# Designing a minibinder for a Eubacteriales inclusion body protein

The target is an inclusion body protein from Eubacteriales, or possibly one domain of it. The site is a patch of beta strands and adjoining loops, where a 64-residue minibinder presents a helix, a loop and part of its own sheet.

Target sequence: MSDKLKETQNPEAVSEQDATIASSGFLSRRGLLAEFEFQTLQPTNTSGATSIPLTTTPTTIACLTGDDALNILDVCSRVWLTATVGWQAINNADGEEKVDILFKIFRDAPVTGSLIFSCRQSADADEDDLATTTFTHVDLPLLPIDPCDKHCHKKVSYFLTAELPLAGSQANVIGPITFTGAQILPNPK

Starting binder: GDHYQVEVPPYESREEAEAQAEQLAALVRRMQPDATVELYEEDGKIYVDIILPDGDIDTFIFRN

The predicted pose of the binder on its target:
Amino acid sequence: MSDKLKETQNPEAVSEQDATIASSGFLSRRGLLAEFEFQTLQPTNTSGATSIPLTTTPTTIACLTGDDALNILDVCSRVWLTATVGWQAINNADGEEKVDILFKIFRDAPVTGSLIFSCRQSADADEDDLATTTFTHVDLPLLPIDPCDKHCHKKVSYFLTAELPLAGSQANVIGPITFTGAQILPNPK
Amino acid sequence: GDHYQVEVPPYESREEAEAQAEQLAALVRRMQPDATVELYEEDGKIYVDIILPDGDIDTFIFRN
């Protein structure tokens, strides 16, 4: 094993591999944000704020649609989604000590659209616990984009829902609610 | 500046489709006060039109 193997494995100075990586535009495509959309429903959970009582049926608590929909420019675009949701588990007379909340993200339609993410969190209902749930996800919508059709810009909408998986549980979304989507273009090949 | 239209996959009941359409309309009205949101029924389907200030229209069509 000589310097030739060391040069091919990890060339440290002015190697053709290092120059090729730099010249390929790898650094110029990193973090390329084509579009950022968001919805912020009440950044705090102060008195008089939004209170959304939850049921076992999914409730849409935020969405990226209309002016906030994403215009997908490439079949391989990625959408980086983030959410922050404040909620409160509520003590009920049935003596439940924990409440589970289930968050979901749907692409294109609430409930019957594509389920692209879900997460479940618990909070202690005995003291009417306040909780803040924060999560991120990356969606690959893979929309059919015809580069020869100038009307090939495809809108995609996202819907953030919350529900109680167990009947008899009680909880409210009380804010904050922040839901964001960022379109990241694919790296060139 | 175009017409974006989505025919939403069907819900299990008419009541659910109506509830989801009403939720969407209410949420958009709250969050996008410069948009005009019209909720109406035509041919057994429920339409939510989101008319943006620049004249673009996004339409969601709910059904069961």

All structures here are predicted, and every binding outcome is computed from them rather than measured. Each design adds substitutions to the parent, meaning the best binder so far.

## The binder's helix and the loop before it

Binder Leu24, in the helix, rests against the target's Phe159. Does Leu24Val give better predicted affinity than the starting binder has?

Yes, it does, and this design becomes the parent. Val24 touches both Phe159 and Pro110 of the target, while binder Gln20 and Leu27 gain contacts with target Thr60. The shorter side chain probably lets the helix settle more snugly.

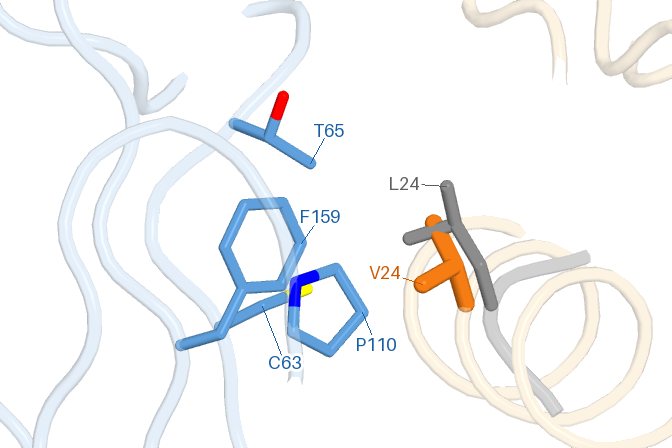
Leu24Val near target Pro110 and Phe159, with the old side chain gray, the new one orange and the target's residues blue. Each close-up shows one of several predicted models, with close polar atoms joined by dashes; the discussion ignores those that don't recur across predictions.

Binder Tyr11 hydrogen-bonds to the backbone of target Pro110 and lies against Val111 and Thr112; binder Phe62 also touches that proline. If we make Tyr11Trp + Phe62Val, do we lose predicted affinity?

Yes, it falls sharply, and the binder can no longer be placed reliably. Tryptophan may not fit where tyrosine did, and valine offers less surface than phenylalanine, but either substitution could be responsible.

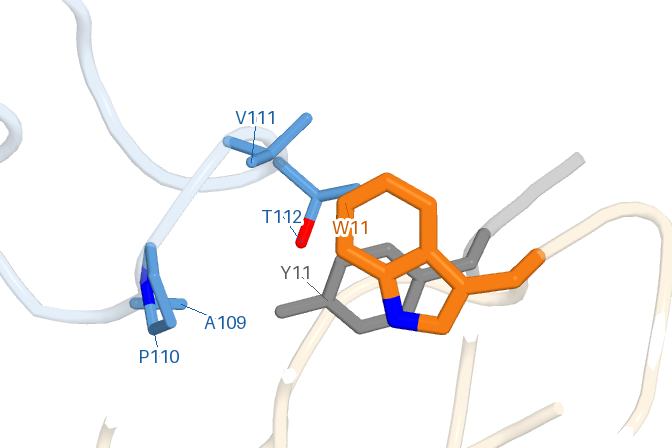
Tyr11Trp, overlaid on the parent's pose, beside target residues Ala109 to Thr112.

Binder Leu27 lies along the target strand from Thr60 to Cys63. With Leu27Phe, does modelled binding drop?

Yes, steeply, and no convincing complex emerges. Both residues are hydrophobic, so shape is the likely problem: a rigid ring may not fit where the leucine meets the strand.

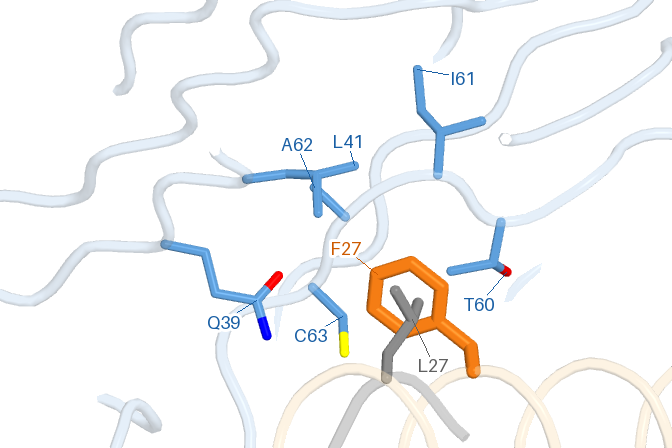
Leu27Phe with target Gln39, Leu41 and the stretch from Thr60 to Cys63.

## The amino-terminal stretch and the middle of the helix

Binder Val8 touches target Ala109, and binder Gln23 contacts target Thr59 and hydrogen-bonds to the backbone of Thr60. How does Val8Ala + Gln23Lys fare against the parent?

It is predicted to fare worse. Ala8 only grazes the target's Ala109 and Thr112. Lys23 touches target Pro58 and hydrogen-bonds to Thr59 instead of Thr60, and binder Gln20 loses its own bond to Thr60. Thinner packing, rearranged hydrogen bonds or both could explain the decline.

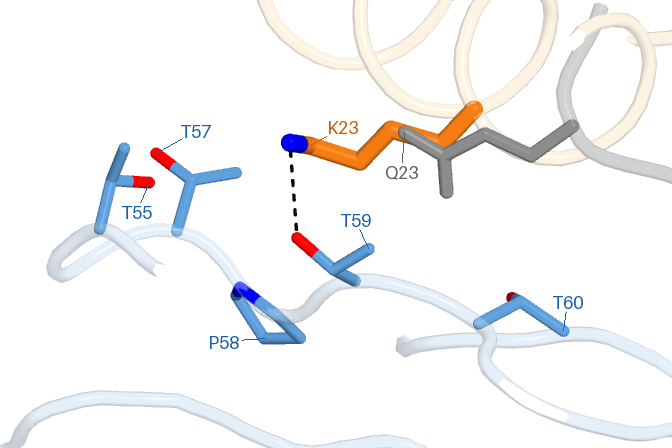
Gln23Lys beside target Pro58, Thr59 and Thr60.

Binder Pro9 sits against target Thr112 and hydrogen-bonds to it through its backbone. Is predicted binding better after Pro9Val, or not?

It is worse. Val9 keeps both interactions, so the contacts do not explain the result. Proline's ring may help hold the loop in its binding shape.

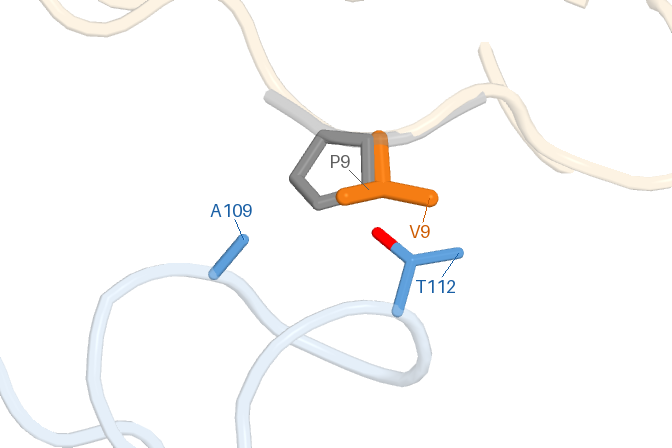
Pro9Val next to target Ala109 and Thr112.

Binder Tyr4 leans on target Lys155 and bonds to its backbone, while binder Gln23 bonds to the backbone of target Thr60. Does Tyr4Gln + Gln23His improve on the parent's computed affinity?

No, the two are about equal, and the parent stays. Gln4 scarcely reaches the lysine, and His23 lies against target Thr59 and Thr60 without the hydrogen bond. Neither original bond seems essential, although the two substitutions could offset each other.

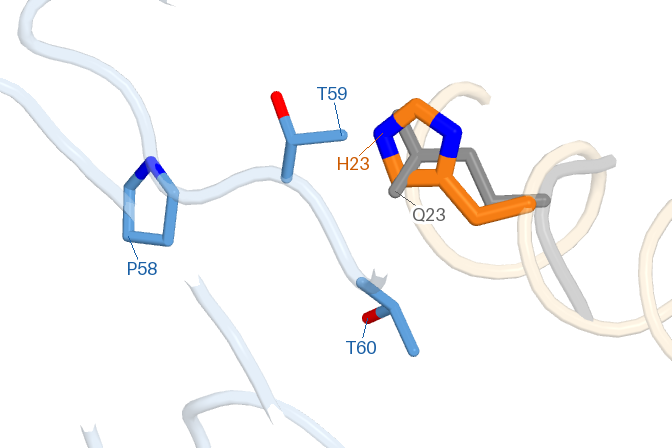
Gln23His alongside target Pro58, Thr59 and Thr60.

Binder Asp2 has no consistent contact with the target. Does Asp2His cost any predicted affinity?

No, affinity is roughly kept, and the substitution is not carried forward. His2 finds no stable partner either, which probably explains why removing the negative charge matters so little.

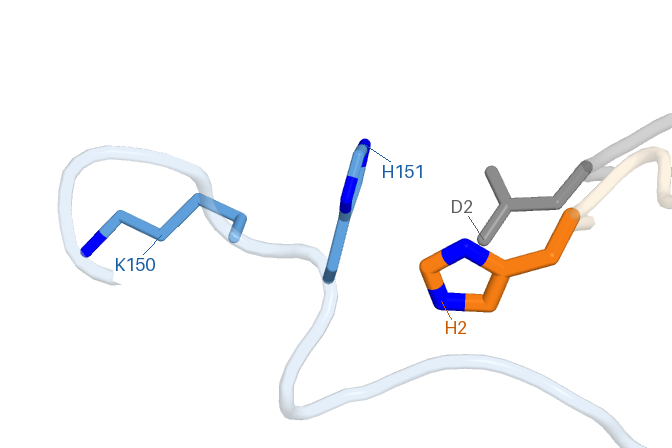
Asp2His with target Lys150 and His151.

Binder Leu27 spans target Thr60 to Cys63, and binder Phe62 touches target Pro110. Does modelled binding drop with Leu27Pro + Phe62Val?

Yes, it drops a long way. Pro27 reaches only Cys63 of the target, Val62 has no lasting contact, and binder Gln20 loses its hydrogen bonds to target Pro58 and Thr60. Proline tends to distort helices, which could account for this, but the substitution at 62 may contribute too.

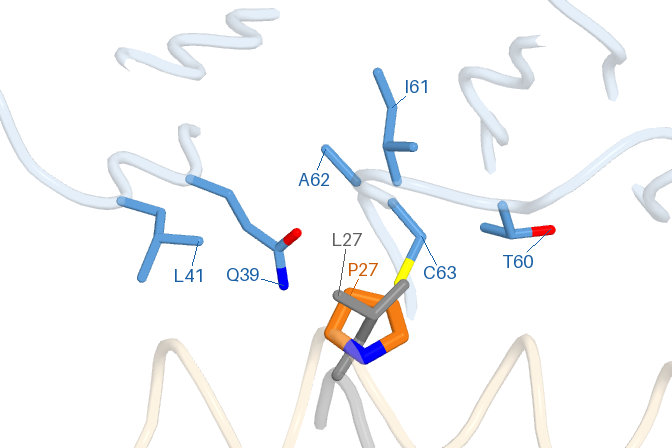
Leu27Pro facing target Gln39, Leu41 and Thr60 to Cys63.

## The helix between target Pro58 and Pro110

Binder Gln20 hydrogen-bonds to target Thr60 and the backbone of Pro58, and touches Pro110 and Val111. How does Gln20Tyr compare with the parent?

It fares better in the prediction and becomes the new parent. Tyr20 gives up the Thr60 bond but keeps the other contacts and adds packing against target Pro58. Binder Gln23 gains a further bond to Thr60, while binder Phe62 leaves Pro110. Tyrosine probably suits this spot because its ring fills the space between two prolines while its hydroxyl still bonds to the backbone.

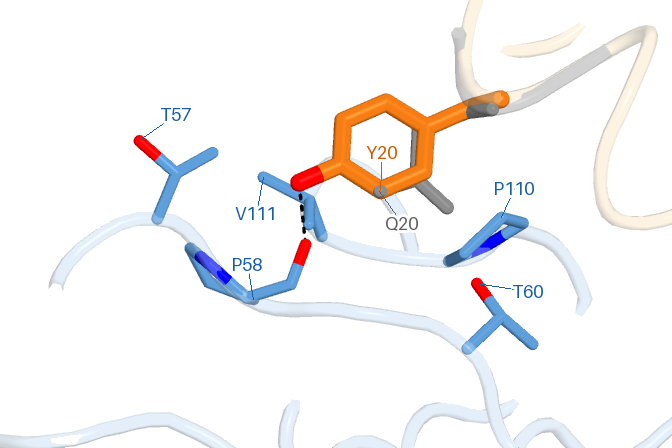
Gln20Tyr among target Pro58, Thr60, Pro110 and Val111.

Binder Tyr20 now bridges the target's Pro58, Pro110 and Val111. Is predicted binding better after Tyr20Asp?

No, it is far worse, with no dependable placement of the binder. Aspartate is likely too short to span the gap, cannot normally donate a hydrogen bond to a backbone carbonyl, and brings charge into nonpolar surroundings.

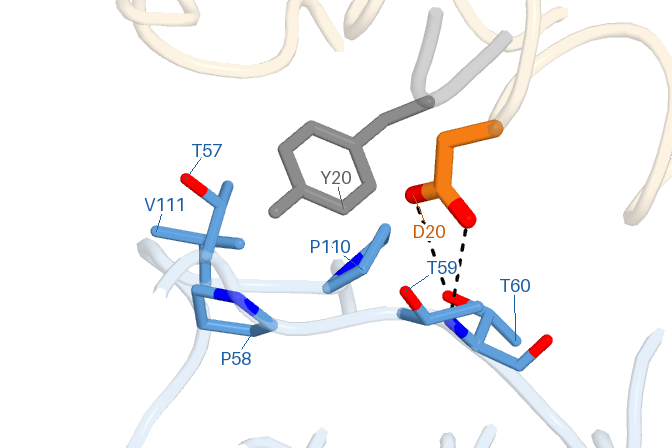
Tyr20Asp with target Pro58, Thr60, Pro110 and Val111.

## The loop facing target Ala109 to Thr112

Binder Tyr11 bonds to the backbone of target Pro110 and covers Val111 and Thr112. Does Tyr11Asp raise predicted affinity above the parent's?

No, affinity is much poorer and the binding arrangement becomes uncertain. With only this position changed, the tyrosine itself appears important. Aspartate presumably replaces neither its ring surface nor its hydrogen-bond donor.

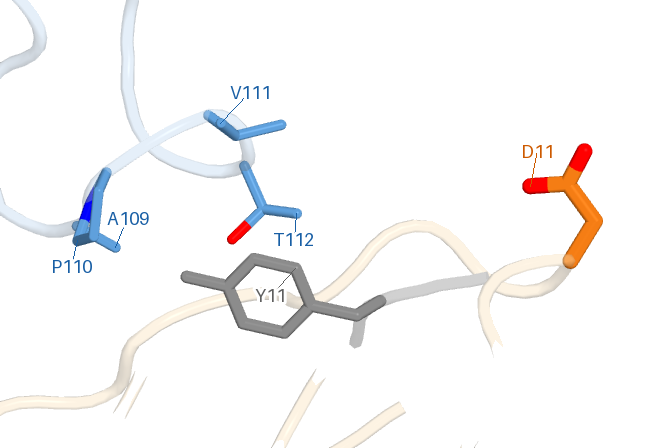
Tyr11Asp, superimposed on the parent's pose, near target Pro110, Val111 and Thr112.

Binder Val8 rests on target Ala109. If we make Val8Ile, do we lose computed affinity?

Yes, it falls. Ile8 touches the same alanine, so the contacts offer no explanation. The extra carbon may slightly crowd the meeting of the two loops.

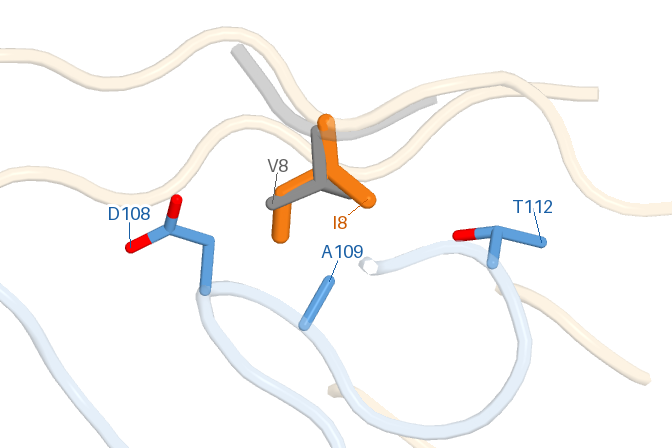
Val8Ile beside target Asp108, Ala109 and Thr112.

Binder Val8 meets target Ala109, and binder Tyr20 lies among target Pro58, Pro110 and Val111. Does predicted binding drop with Val8Ile + Tyr20Gln?

Yes, it drops. Ile8 stays on the alanine, while Gln20 regains its bond to target Thr60 but no longer packs against Pro58. Binder Gln23 loses contacts with Thr60, and binder Val24 leaves target Pro110. The result agrees with the separate comparisons at these positions, which favor valine and tyrosine.

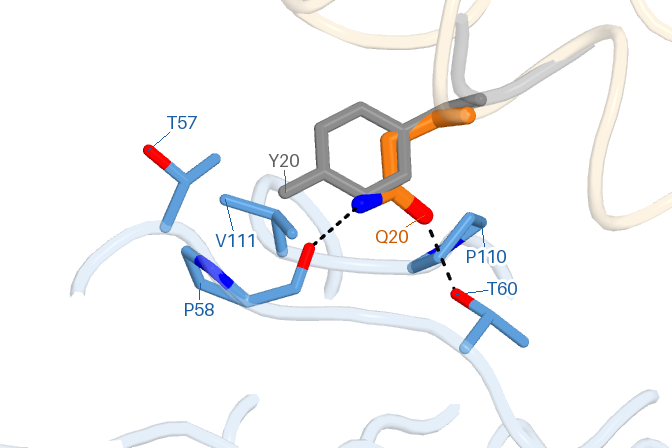
Tyr20Gln amid target Pro58, Thr60, Pro110 and Val111.

Binder Tyr11 supplies both a bond to the backbone of target Pro110 and packing on Val111 and Thr112. How does Tyr11Ile fare?

It is predicted to fare far worse, and no trustworthy complex forms in the model. Hydrophobic character alone seems insufficient, since isoleucine lacks tyrosine's reach, flat ring and hydroxyl.

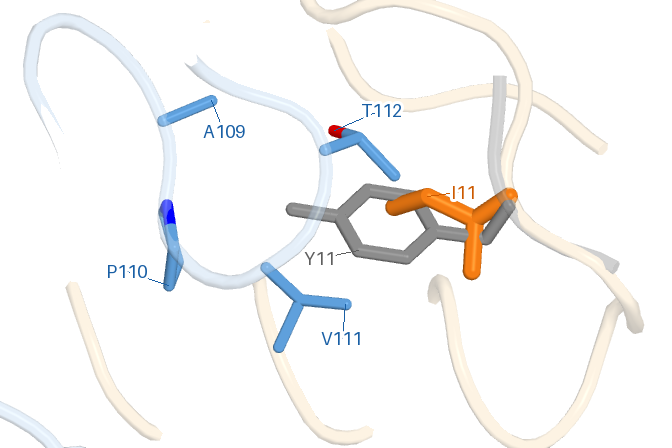
Tyr11Ile, laid onto the parent's pose, with target Ala109 to Thr112.

Binder Val8 and Tyr11 together contact the target loop from Ala109 to Thr112. Is modelled binding better after Val8Pro + Tyr11Phe, or not?

It is much worse, and the binder's position is unresolved. Phenylalanine keeps the ring but lacks the hydroxyl that bonds to target Pro110. Proline could also reshape the binder's loop, so the loss cannot be pinned on the hydroxyl alone.

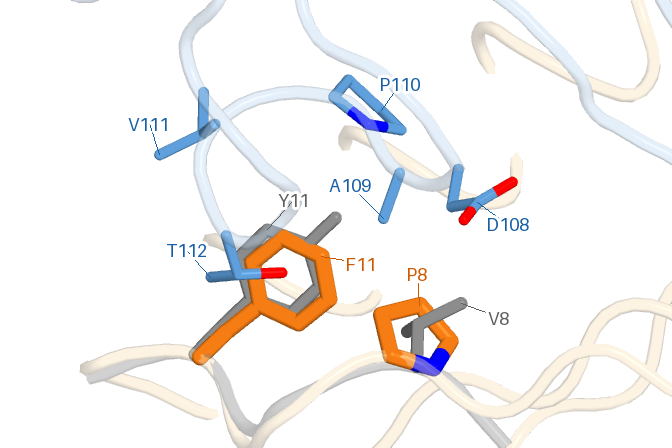
Val8Pro + Tyr11Phe, overlaid on the parent's pose, opposite target Asp108 to Thr112.

## The side facing target Gln39 and Asp67

Binder Met31 lies against target Gln39, Thr40 and Leu41, and binder Leu52 against target Gly66 and Asp67. Does Met31Ser + Leu52Gln give better predicted affinity than the parent has?

Yes, and both substitutions are carried forward. Ser31 hydrogen-bonds to target Gln39, as does the backbone of binder Leu27. Gln52 stays against target Asp67, and binder Asp58 now touches target Gly66. Polar side chains plausibly suit these polar neighbors, though neither substitution can be credited separately.

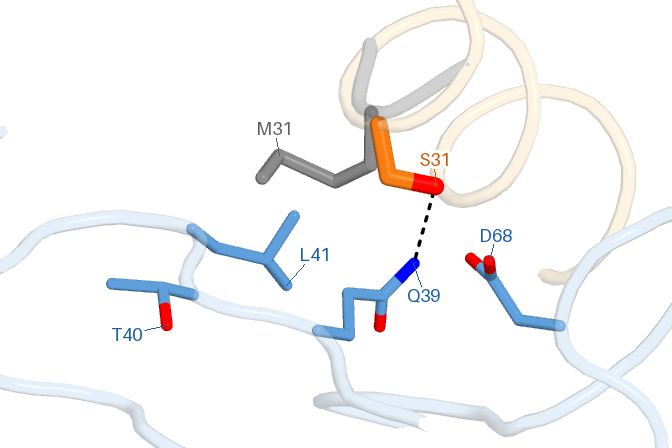
Met31Ser near target Gln39, Thr40 and Leu41.

In this parent, binder Asp2 touches target His151, while binder Leu27 covers target Thr60 to Cys63 and bonds through its backbone to Gln39. Do we lose predicted affinity with Asp2Ala + Leu27Gln?

Yes, a great deal, and the model yields no reliable complex. A polar amide in place of the packed leucine is the likelier cause, given the other results at 27, but Asp2Ala is not tested alone.

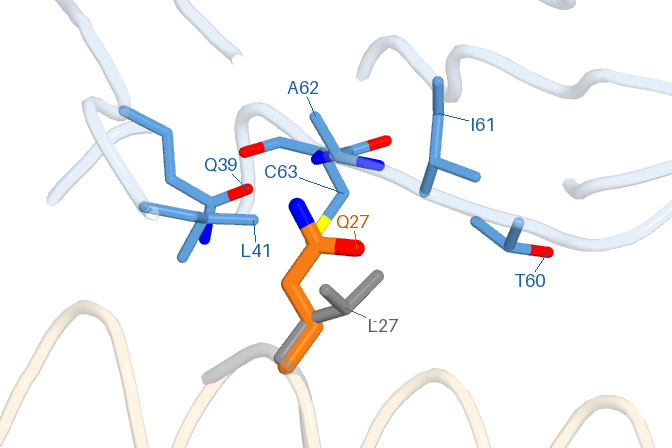
Leu27Gln, superimposed on the parent's pose, with target Gln39, Leu41 and Thr60 to Cys63.

## The whole interface

The best design carries Gln20Tyr + Leu24Val + Met31Ser + Leu52Gln. It is predicted to bind far better than the starting binder, with a confidently modelled interface.

Final binder: GDHYQVEVPPYESREEAEAYAEQVAALVRRSQPDATVELYEEDGKIYVDIIQPDGDIDTFIFRN

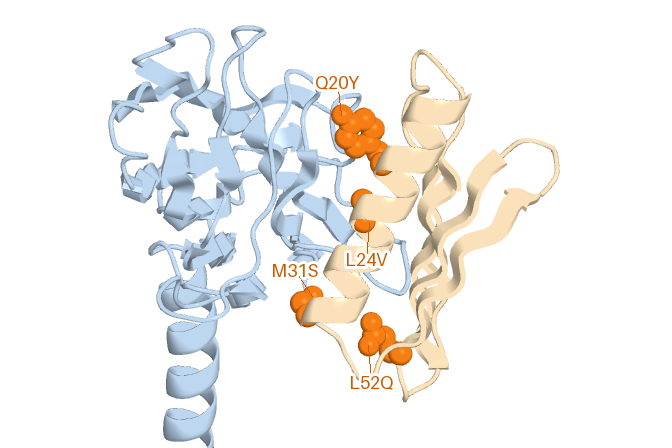
The final complex, with the target pale blue, the binder pale orange and the side chains that differ from the start as orange spheres.

What does this target want from a binder?

The predictions favor tyrosine at binder positions 11 and 20, each combining ring packing with a hydrogen bond to the target's backbone, at Pro110 and Pro58 respectively. They favor leucine at 27 along target Thr60 to Cys63, a compact valine at 24 against target Pro110 and Phe159, and Val8 and Pro9 in the binder's loop. Near target Gln39 and Asp67, they favor the polar pair Ser31 and Gln52.

Binder Gln32's hydrogen bonds to target Thr65, Asp67 and Asp68, binder Asp58's salt bridge to target Lys155, and binder Phe60's packing on target Phe159 are present in both the starting and final models, but remain untested. Binder positions 4 and 23 look more tolerant, at least of glutamine and histidine together, and position 2 accepts histidine.

The predictions argue against aspartate at 20, a larger side chain at 8 and valine at 9. Above all, they argue against replacing Tyr11 or Leu27: every design that does so is computed to bind far worse, even with another aromatic or hydrophobic residue in its place.